Client: The target is a DUF7674 domain-containing protein from Gammaproteobacteria: MISGKEALNEILTLFPQLSEEVEEDEGLLHLQIGTFSHLAQSFIDSGNSGEFSKVCSLFVKLFPSADSDLENALNVSFLEHLDFIDGKCNKSWAYEAMPREMRKAWDEMEEYNAKIHGPR

The starting minibinder is: SRMTLKEKLLSKARQIVAEPEKMTREDVGIFKQLFLKYASEKGLKEMKKEFKEYLKEAKNAFEAVYDFSKKVLEKLGN

Here is the predicted structure of the unmutated complex.
Amino acid sequence: MISGKEALNEILTLFPQLSEEVEEDEGLLHLQIGTFSHLAQSFIDSGNSGEFSKVCSLFVKLFPSADSDLENALNVSFLEHLDFIDGKCNKSWAYEAMPREMRKAWDEMEEYNAKIHGPR
Amino acid sequence: SRMTLKEKLLSKARQIVAEPEKMTREDVGIFKQLFLKYASEKGLKEMKKEFKEYLKEAKNAFEAVYDFSKKVLEKLGN
Repeated sequence: MISGKEALNEILTLFPQLSEEVEEDEGLLHLQIGTFSHLAQSFIDSGNSGEFSKVCSLFVKLFPSADSDLENALNVSFLEHLDFIDGKCNKSWAYEAMPREMRKAWDEMEEYNAKIHGPR
Repeated sequence: SRMTLKEKLLSKARQIVAEPEKMTREDVGIFKQLFLKYASEKGLKEMKKEFKEYLKEAKNAFEAVYDFSKKVLEKLGN
């Protein structure tokens, strides 16, 4: 099992630019994972496929082995934050670039949200 | 943001109390972590014990967090 602290260490190794914000929020795993999600979204929004690929590779490493606290944060504070809208479509190069397991997790979360909050 | 830990806790509590029907699983997680960190740093042992009882006795975590957010605002709000 991978803990939130271990996951954040790997995140900061790959994206050291997050260090100040993540360290300020020590003990606040949802806020720390949210910071990681905002960086991921910036790569999606700017068309940075190389950096987004690094995000995806890390996600598929972490998610299957996450402990319950990390798994919850990766769902509600990472996946739920990602927006793949290219205009009015829910298809983008980034959506299609996600590994199958990651894309499935995102799709399931979106389907759950649609049941609770209605279609987007 | 340059918000203090207390300010983050109170801001989240105010959000939850103002619109409890909009509370998400993320809000529950954020509130719990903010409160436990703040209470540990300030030595609020009785409030920590009380929060754990709210979590144990509530129908679900949303109810516990809503009710305890009100207590946080009452006891720690200015």

Consultant: Every structure here is modelled, so each effect on binding is a prediction, not a measurement.

Client: What does proline in place of the binder's Lys59 do?

Consultant: It is expected to hurt. Lys59 sits in a loop with no lasting target contact, yet with proline the binder's placement becomes uncertain. Proline may restrict the loop's shape, but the contacts offer no explanation.

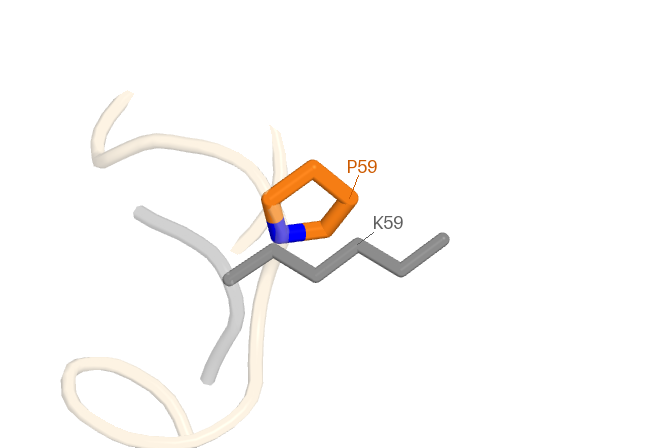
Proline in place of Lys59, with no target residue near enough to draw; close-ups show old side chains gray, new ones orange and target residues blue. Throughout, dashed lines are the polar contacts of just the one model drawn; some don't hold up in repeat predictions, and the text doesn't count them.

Client: And serine in place of Glu26?

Consultant: That is predicted to diminish binding sharply. Glu26, on the binder's second helix, rests against target Val76, Ser77 and His81, hydrogen bonding to the latter two. Serine yields no reliable binding mode, suggesting that the starting design depends on those contacts.

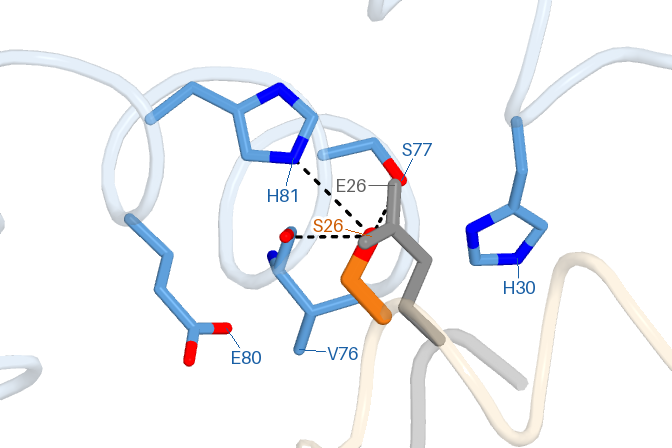
Serine in place of Glu26, beside target Val76, Ser77 and His81.

Client: What about tyrosine in place of Leu5, leucine in place of Glu26 and phenylalanine in place of Gly29?

Consultant: This design badly underperforms in silico and cannot be placed with confidence. Originally, binder Leu5 grazes target Leu28, and binder Gly29 grazes target His30. Leucine cannot reproduce Glu26's hydrogen bonds, and the new rings may crowd the interface, but no single swap can be blamed.

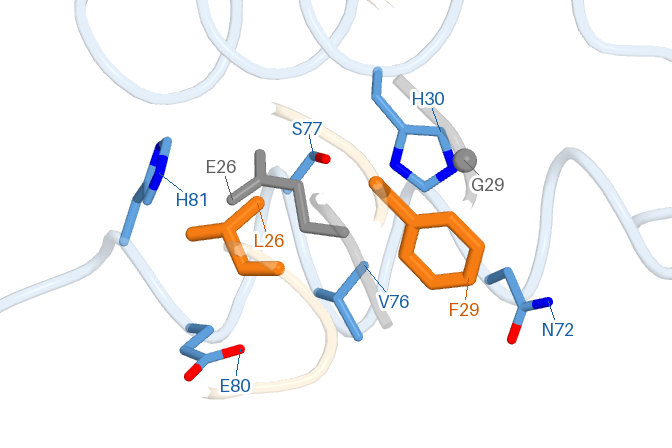
Leucine in place of Glu26 and phenylalanine in place of Gly29, near target His30, Ser77 and His81.

Client: How does histidine in place of Glu26 fare?

Consultant: The design is predicted to bind far more weakly. Although histidine can form hydrogen bonds, no dependable arrangement emerges here to replace glutamate's hold on target Ser77 and His81.

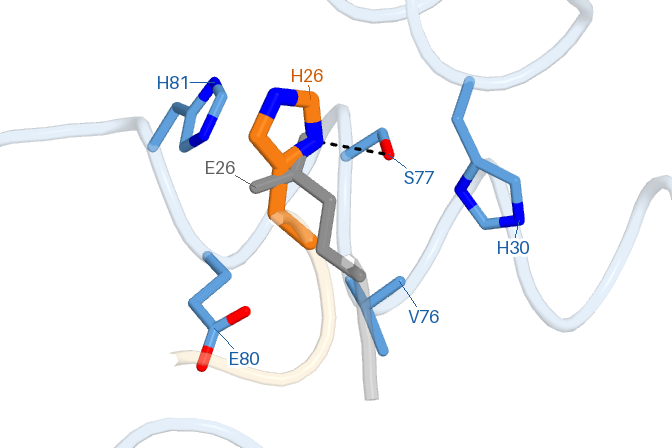
Histidine in place of Glu26, beside target Val76, Ser77 and His81.

Client: And aspartate in place of Gln33?

Consultant: Predicted binding is essentially unchanged. On the second helix, the shorter aspartate still meets target Leu28 and hydrogen bonds to the backbone of Leu29 and His30, though binder Ile30 loses contact with target His30. The starting design remains the running best.

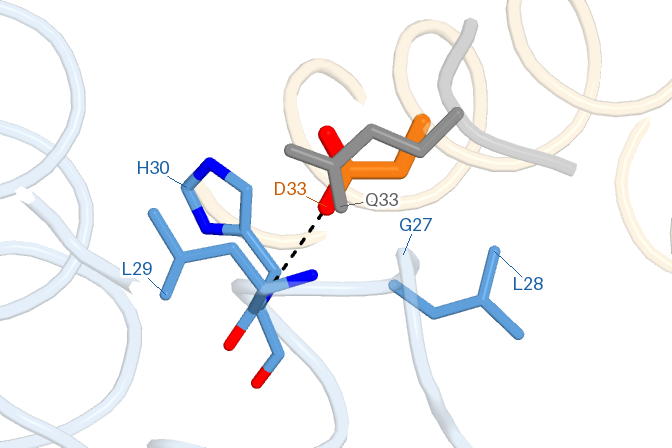
Aspartate in place of Gln33, beside target Leu28, Leu29 and His30.

Client: Suppose histidine in place of Glu26 and aspartate in place of Gln33 come with threonine in place of Lys45?

Consultant: Together they are predicted to boost binding, and this becomes the running best. His26 keeps glutamate's hydrogen bonds to target Ser77 and His81 but gives up Val76. Asp33 adds packing against target His30, and binder Arg25 gains target Met109. Position 45, on the third helix, makes no persistent contact either way. Neither His26 nor Asp33 helps alone and Thr45 is never isolated, so the credit belongs to the combination.

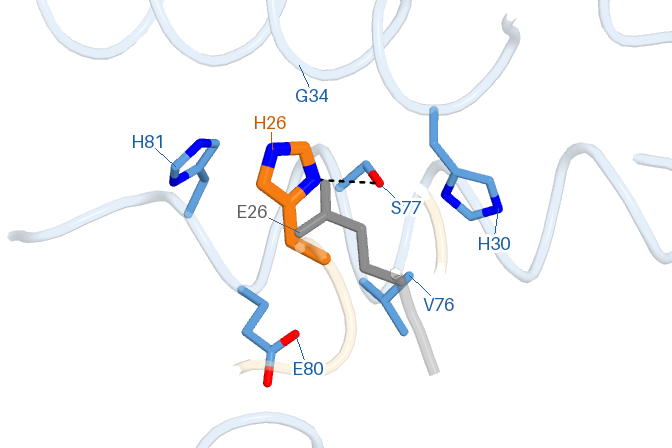
Histidine in place of Glu26, near target His30, Ser77 and His81.

Client: Building on that, what about tryptophan in place of Pro20, histidine in place of Lys37 and glutamine in place of Tyr66?

Consultant: These swaps are predicted to destabilize the complex severely, leaving its geometry unresolved. Lys37 hydrogen bonds to the backbone of target Glu26 and lies against target Leu28, a reach histidine may lack. Pro20 and Tyr66 make no sustained target contact but could support the binder's fold.

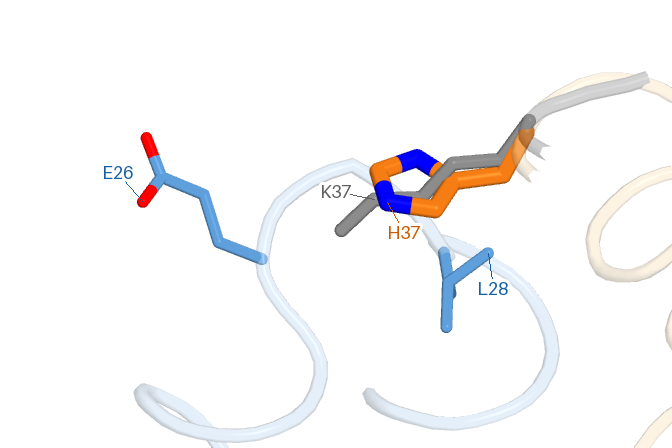
Histidine in place of Lys37, overlaid on the earlier design's pose, near target Glu26 and Leu28.

Client: And asparagine in place of Glu63?

Consultant: It underperforms the running best in silico. Neither side chain at this fourth-helix position steadily touches the target, so the contacts leave the loss unexplained.

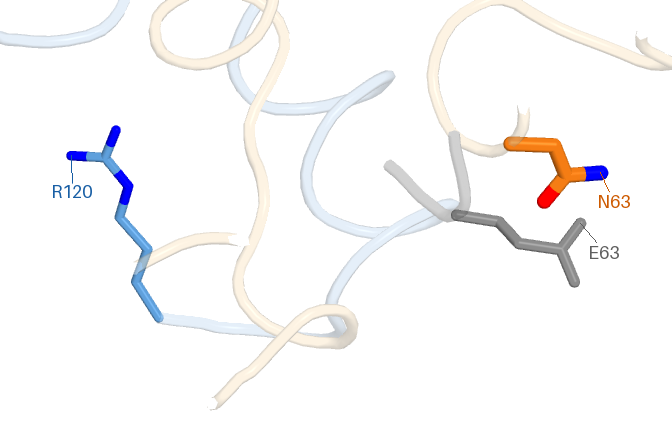
Asparagine in place of Glu63, with target Arg120.

Client: What happens with threonine in place of Gly29?

Consultant: That is expected to hurt a great deal. Gly29, on the second helix, only brushes target His30, and with threonine the binder finds no clear placement. There may be too little room for a branched side chain.

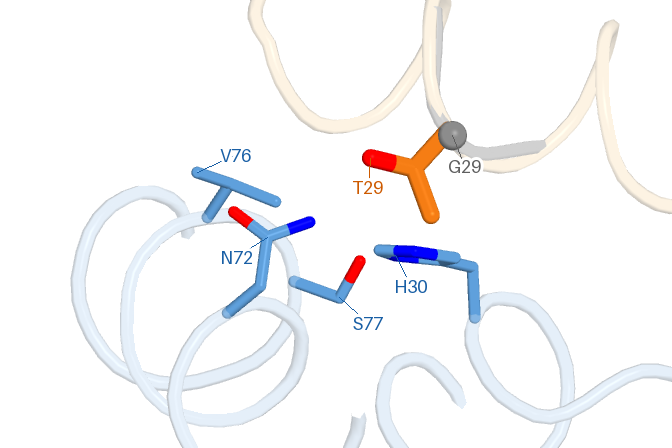
Threonine in place of Gly29, overlaid on the earlier design's pose, near target His30, Asn72 and Val76.

Client: How about alanine in place of Leu34?

Consultant: This design is predicted to bind more tightly and becomes the running best. Leu34, on the second helix, lies against target Leu31, whereas alanine just skims target Leu28. Binder Leu5 now settles against Leu28 too, so the smaller side chain may let the first helix fit better. The gain comes despite Arg25 losing target Met109 and His26 losing its hydrogen bond to target His81.

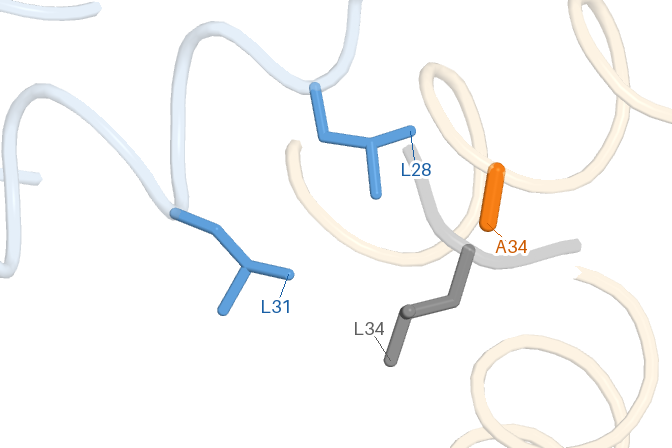
Alanine in place of Leu34, beside target Leu28 and Leu31.

Client: And leucine in place of Lys8?

Consultant: The swap is predicted to diminish binding. From the first helix, Lys8 forms a salt bridge with target Asp25 and a hydrogen bond to the backbone of Glu24. Leucine can make neither, and its faint contacts with target Leu28 and Leu31 apparently fail to compensate.

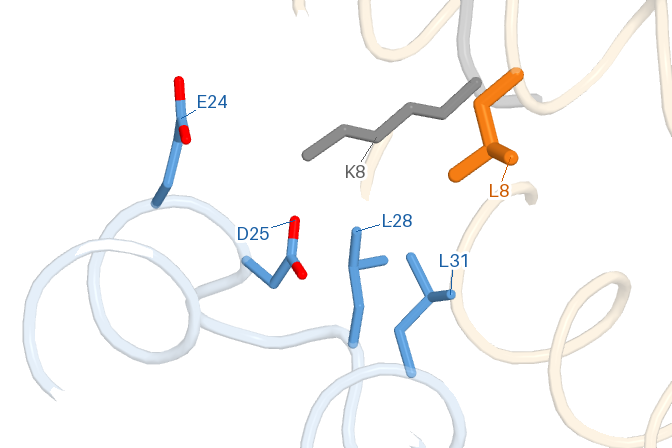
Leucine in place of Lys8, near target Glu24, Asp25, Leu28 and Leu31.

Client: What of histidine in place of Met3, asparagine in place of His26 and threonine in place of Gly29?

Consultant: Much weaker binding is predicted, with no trustworthy arrangement of the complex. Met3, in a loop, hardly reaches target Glu24, while His26 engages target Ser77 and His81. Thr29 is a plausible culprit given its earlier result alone, though the other swaps may contribute.

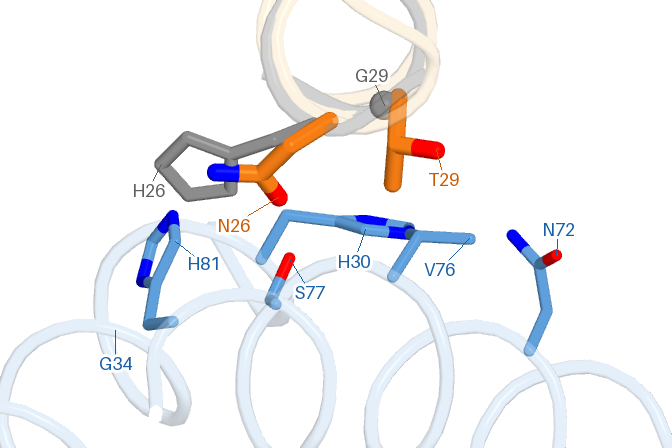
Asparagine in place of His26 and threonine in place of Gly29, overlaid on the earlier design's pose, near target His30, Ser77 and His81.

Client: How does glutamine in place of Lys8 do?

Consultant: It underperforms in silico by a wide margin, and the binder's position becomes uncertain. Glutamine can donate hydrogen bonds but has no charge to pair with target Asp25, so polarity alone seems insufficient.

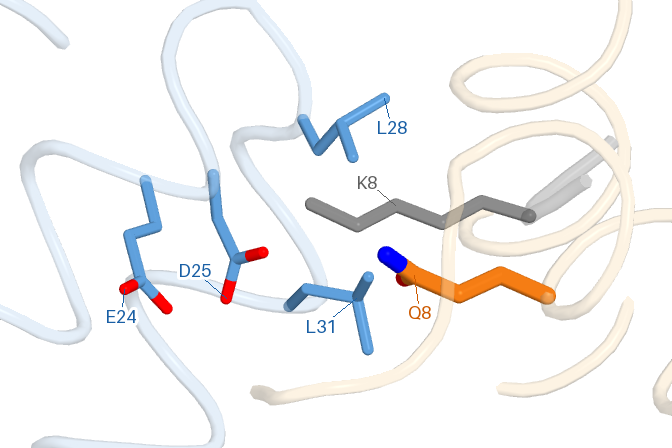
Glutamine in place of Lys8, near target Glu24 and Asp25.

Client: And arginine in place of Lys8?

Consultant: That is predicted to destabilize the complex greatly. The positive charge survives, yet no convincing binding mode does. Perhaps lysine's compact tip fits by target Glu24 and Asp25 where arginine's broad, flat group cannot.

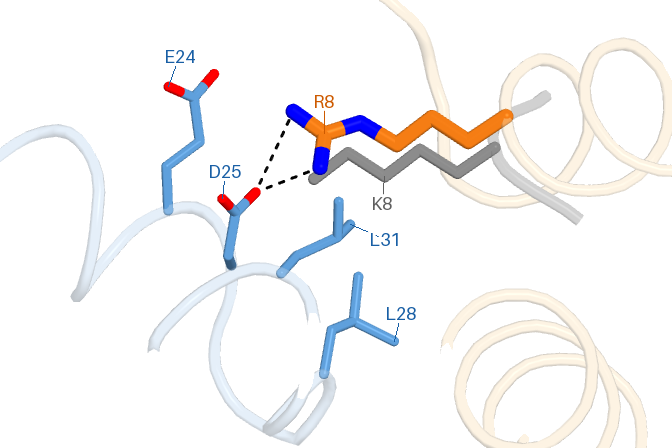
Arginine in place of Lys8, near target Glu24 and Asp25.

Client: What about glutamate in place of Lys52?

Consultant: It is expected to help, and it joins the running best. Neither residue at this third-helix position has a lasting target contact. The charge reversal might act within the binder, but the interface reveals no cause.

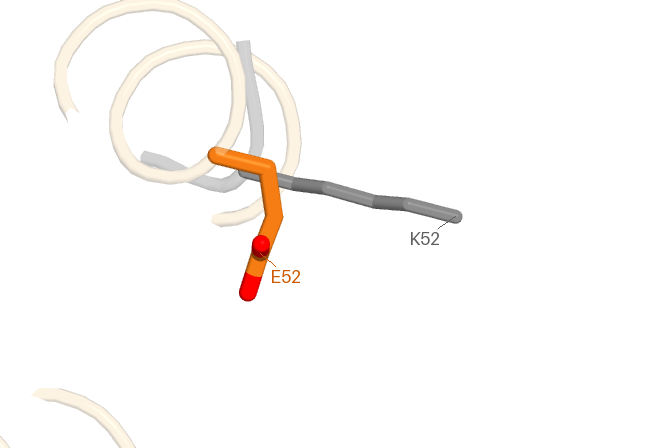
Glutamate in place of Lys52, with no target residue near enough to draw.

Client: And tyrosine in place of Arg2, asparagine in place of Gly29 and glutamine in place of Asp33?

Consultant: This design is predicted to bind much more weakly. Arg2, in a loop, forms salt bridges with target Glu20 and Glu24; tyrosine touches both and hydrogen bonds to Glu20, but lacks the charge. Gln33 keeps the backbone hydrogen bonds while dropping a further one that Asp33 now makes to target His30. Asn29 gains packing against His30 and a hydrogen bond to target Asn72. The losses may outweigh those gains, though the swaps' effects cannot be separated.

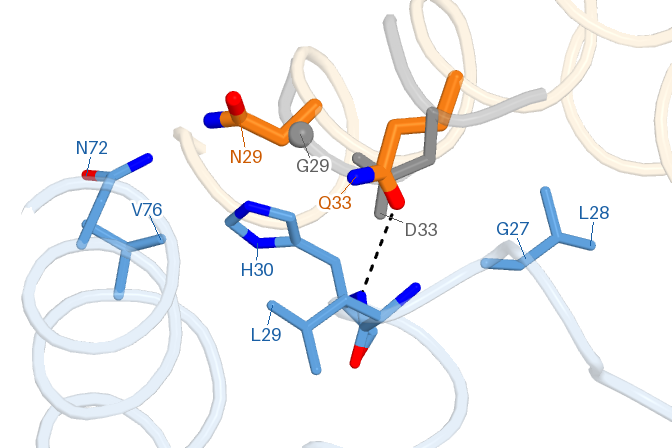
Glutamine in place of Asp33 and asparagine in place of Gly29, near target Leu28, Leu29, His30 and Asn72.

Client: What does serine in place of His26 do?

Consultant: It performs about equally in silico, so the running best keeps histidine. Serine retains the contacts with target Ser77 and trades packing against His81 for a hydrogen bond, while binder Asp33 loses its extra bond to target His30. Given serine's poor showing in the starting design, this position's tolerance appears to depend on the rest of the binder.

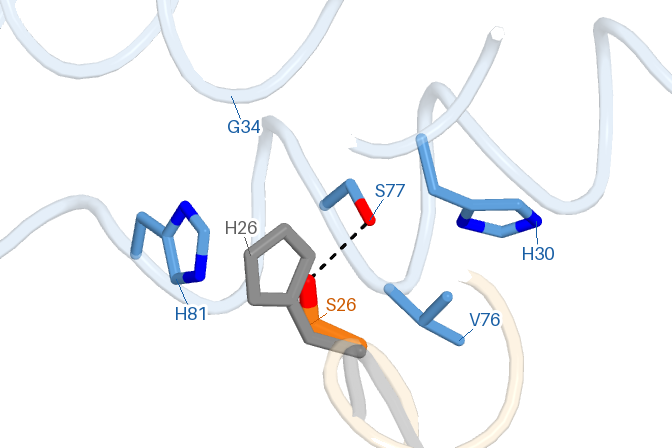
Serine in place of His26, beside target His30, Ser77 and His81.

Client: Which design comes out best overall?

Consultant: The one carrying His26, Asp33, Ala34, Thr45 and Glu52. It far outperforms the start in silico, and its interface is predicted with confidence: SRMTLKEKLLSKARQIVAEPEKMTRHDVGIFKDAFLKYASEKGLTEMKKEFEEYLKEAKNAFEAVYDFSKKVLEKLGN

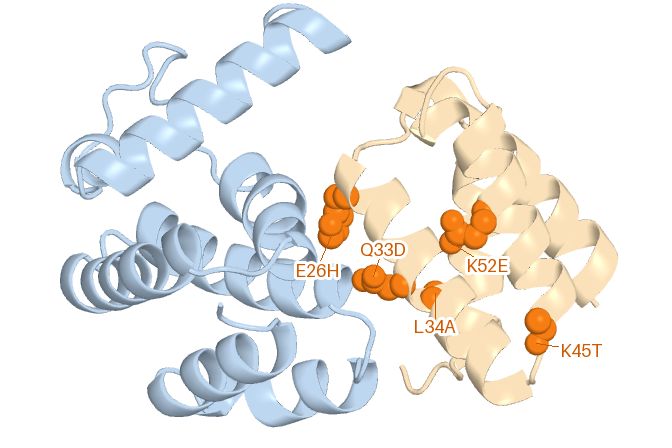
The whole final complex, with the target pale blue, the binder pale orange and side chains that differ from the start as orange spheres.

Client: So what does this target want from a binder?

Consultant: The predictions favor positive charges facing its acidic patch: binder Arg2 against target Glu20 and Glu24, and specifically lysine at position 8 against target Asp25. Nearby, hydrophobic binder Leu5 and Ile30 cover target Leu28 and Leu31, respectively, and alanine is preferred to leucine at position 34.

The second helix carries most of the interface. Arg25 forms a salt bridge with target Glu80, hydrogen bonds to Asn113 and lies against Val76 and Tyr112. Position 26 suits a hydrogen-bonding partner for target Ser77, with histidine and serine comparable in the final setting. Position 33 suits an acceptor such as aspartate for the backbone of target Leu29 and His30, while the long Lys37 reaches the backbone of target Glu26.

The predictions argue against replacing Lys8, enlarging Gly29, or introducing Pro59 or Asn63. They also caution against assuming that a swap at position 26 behaves alike in every design.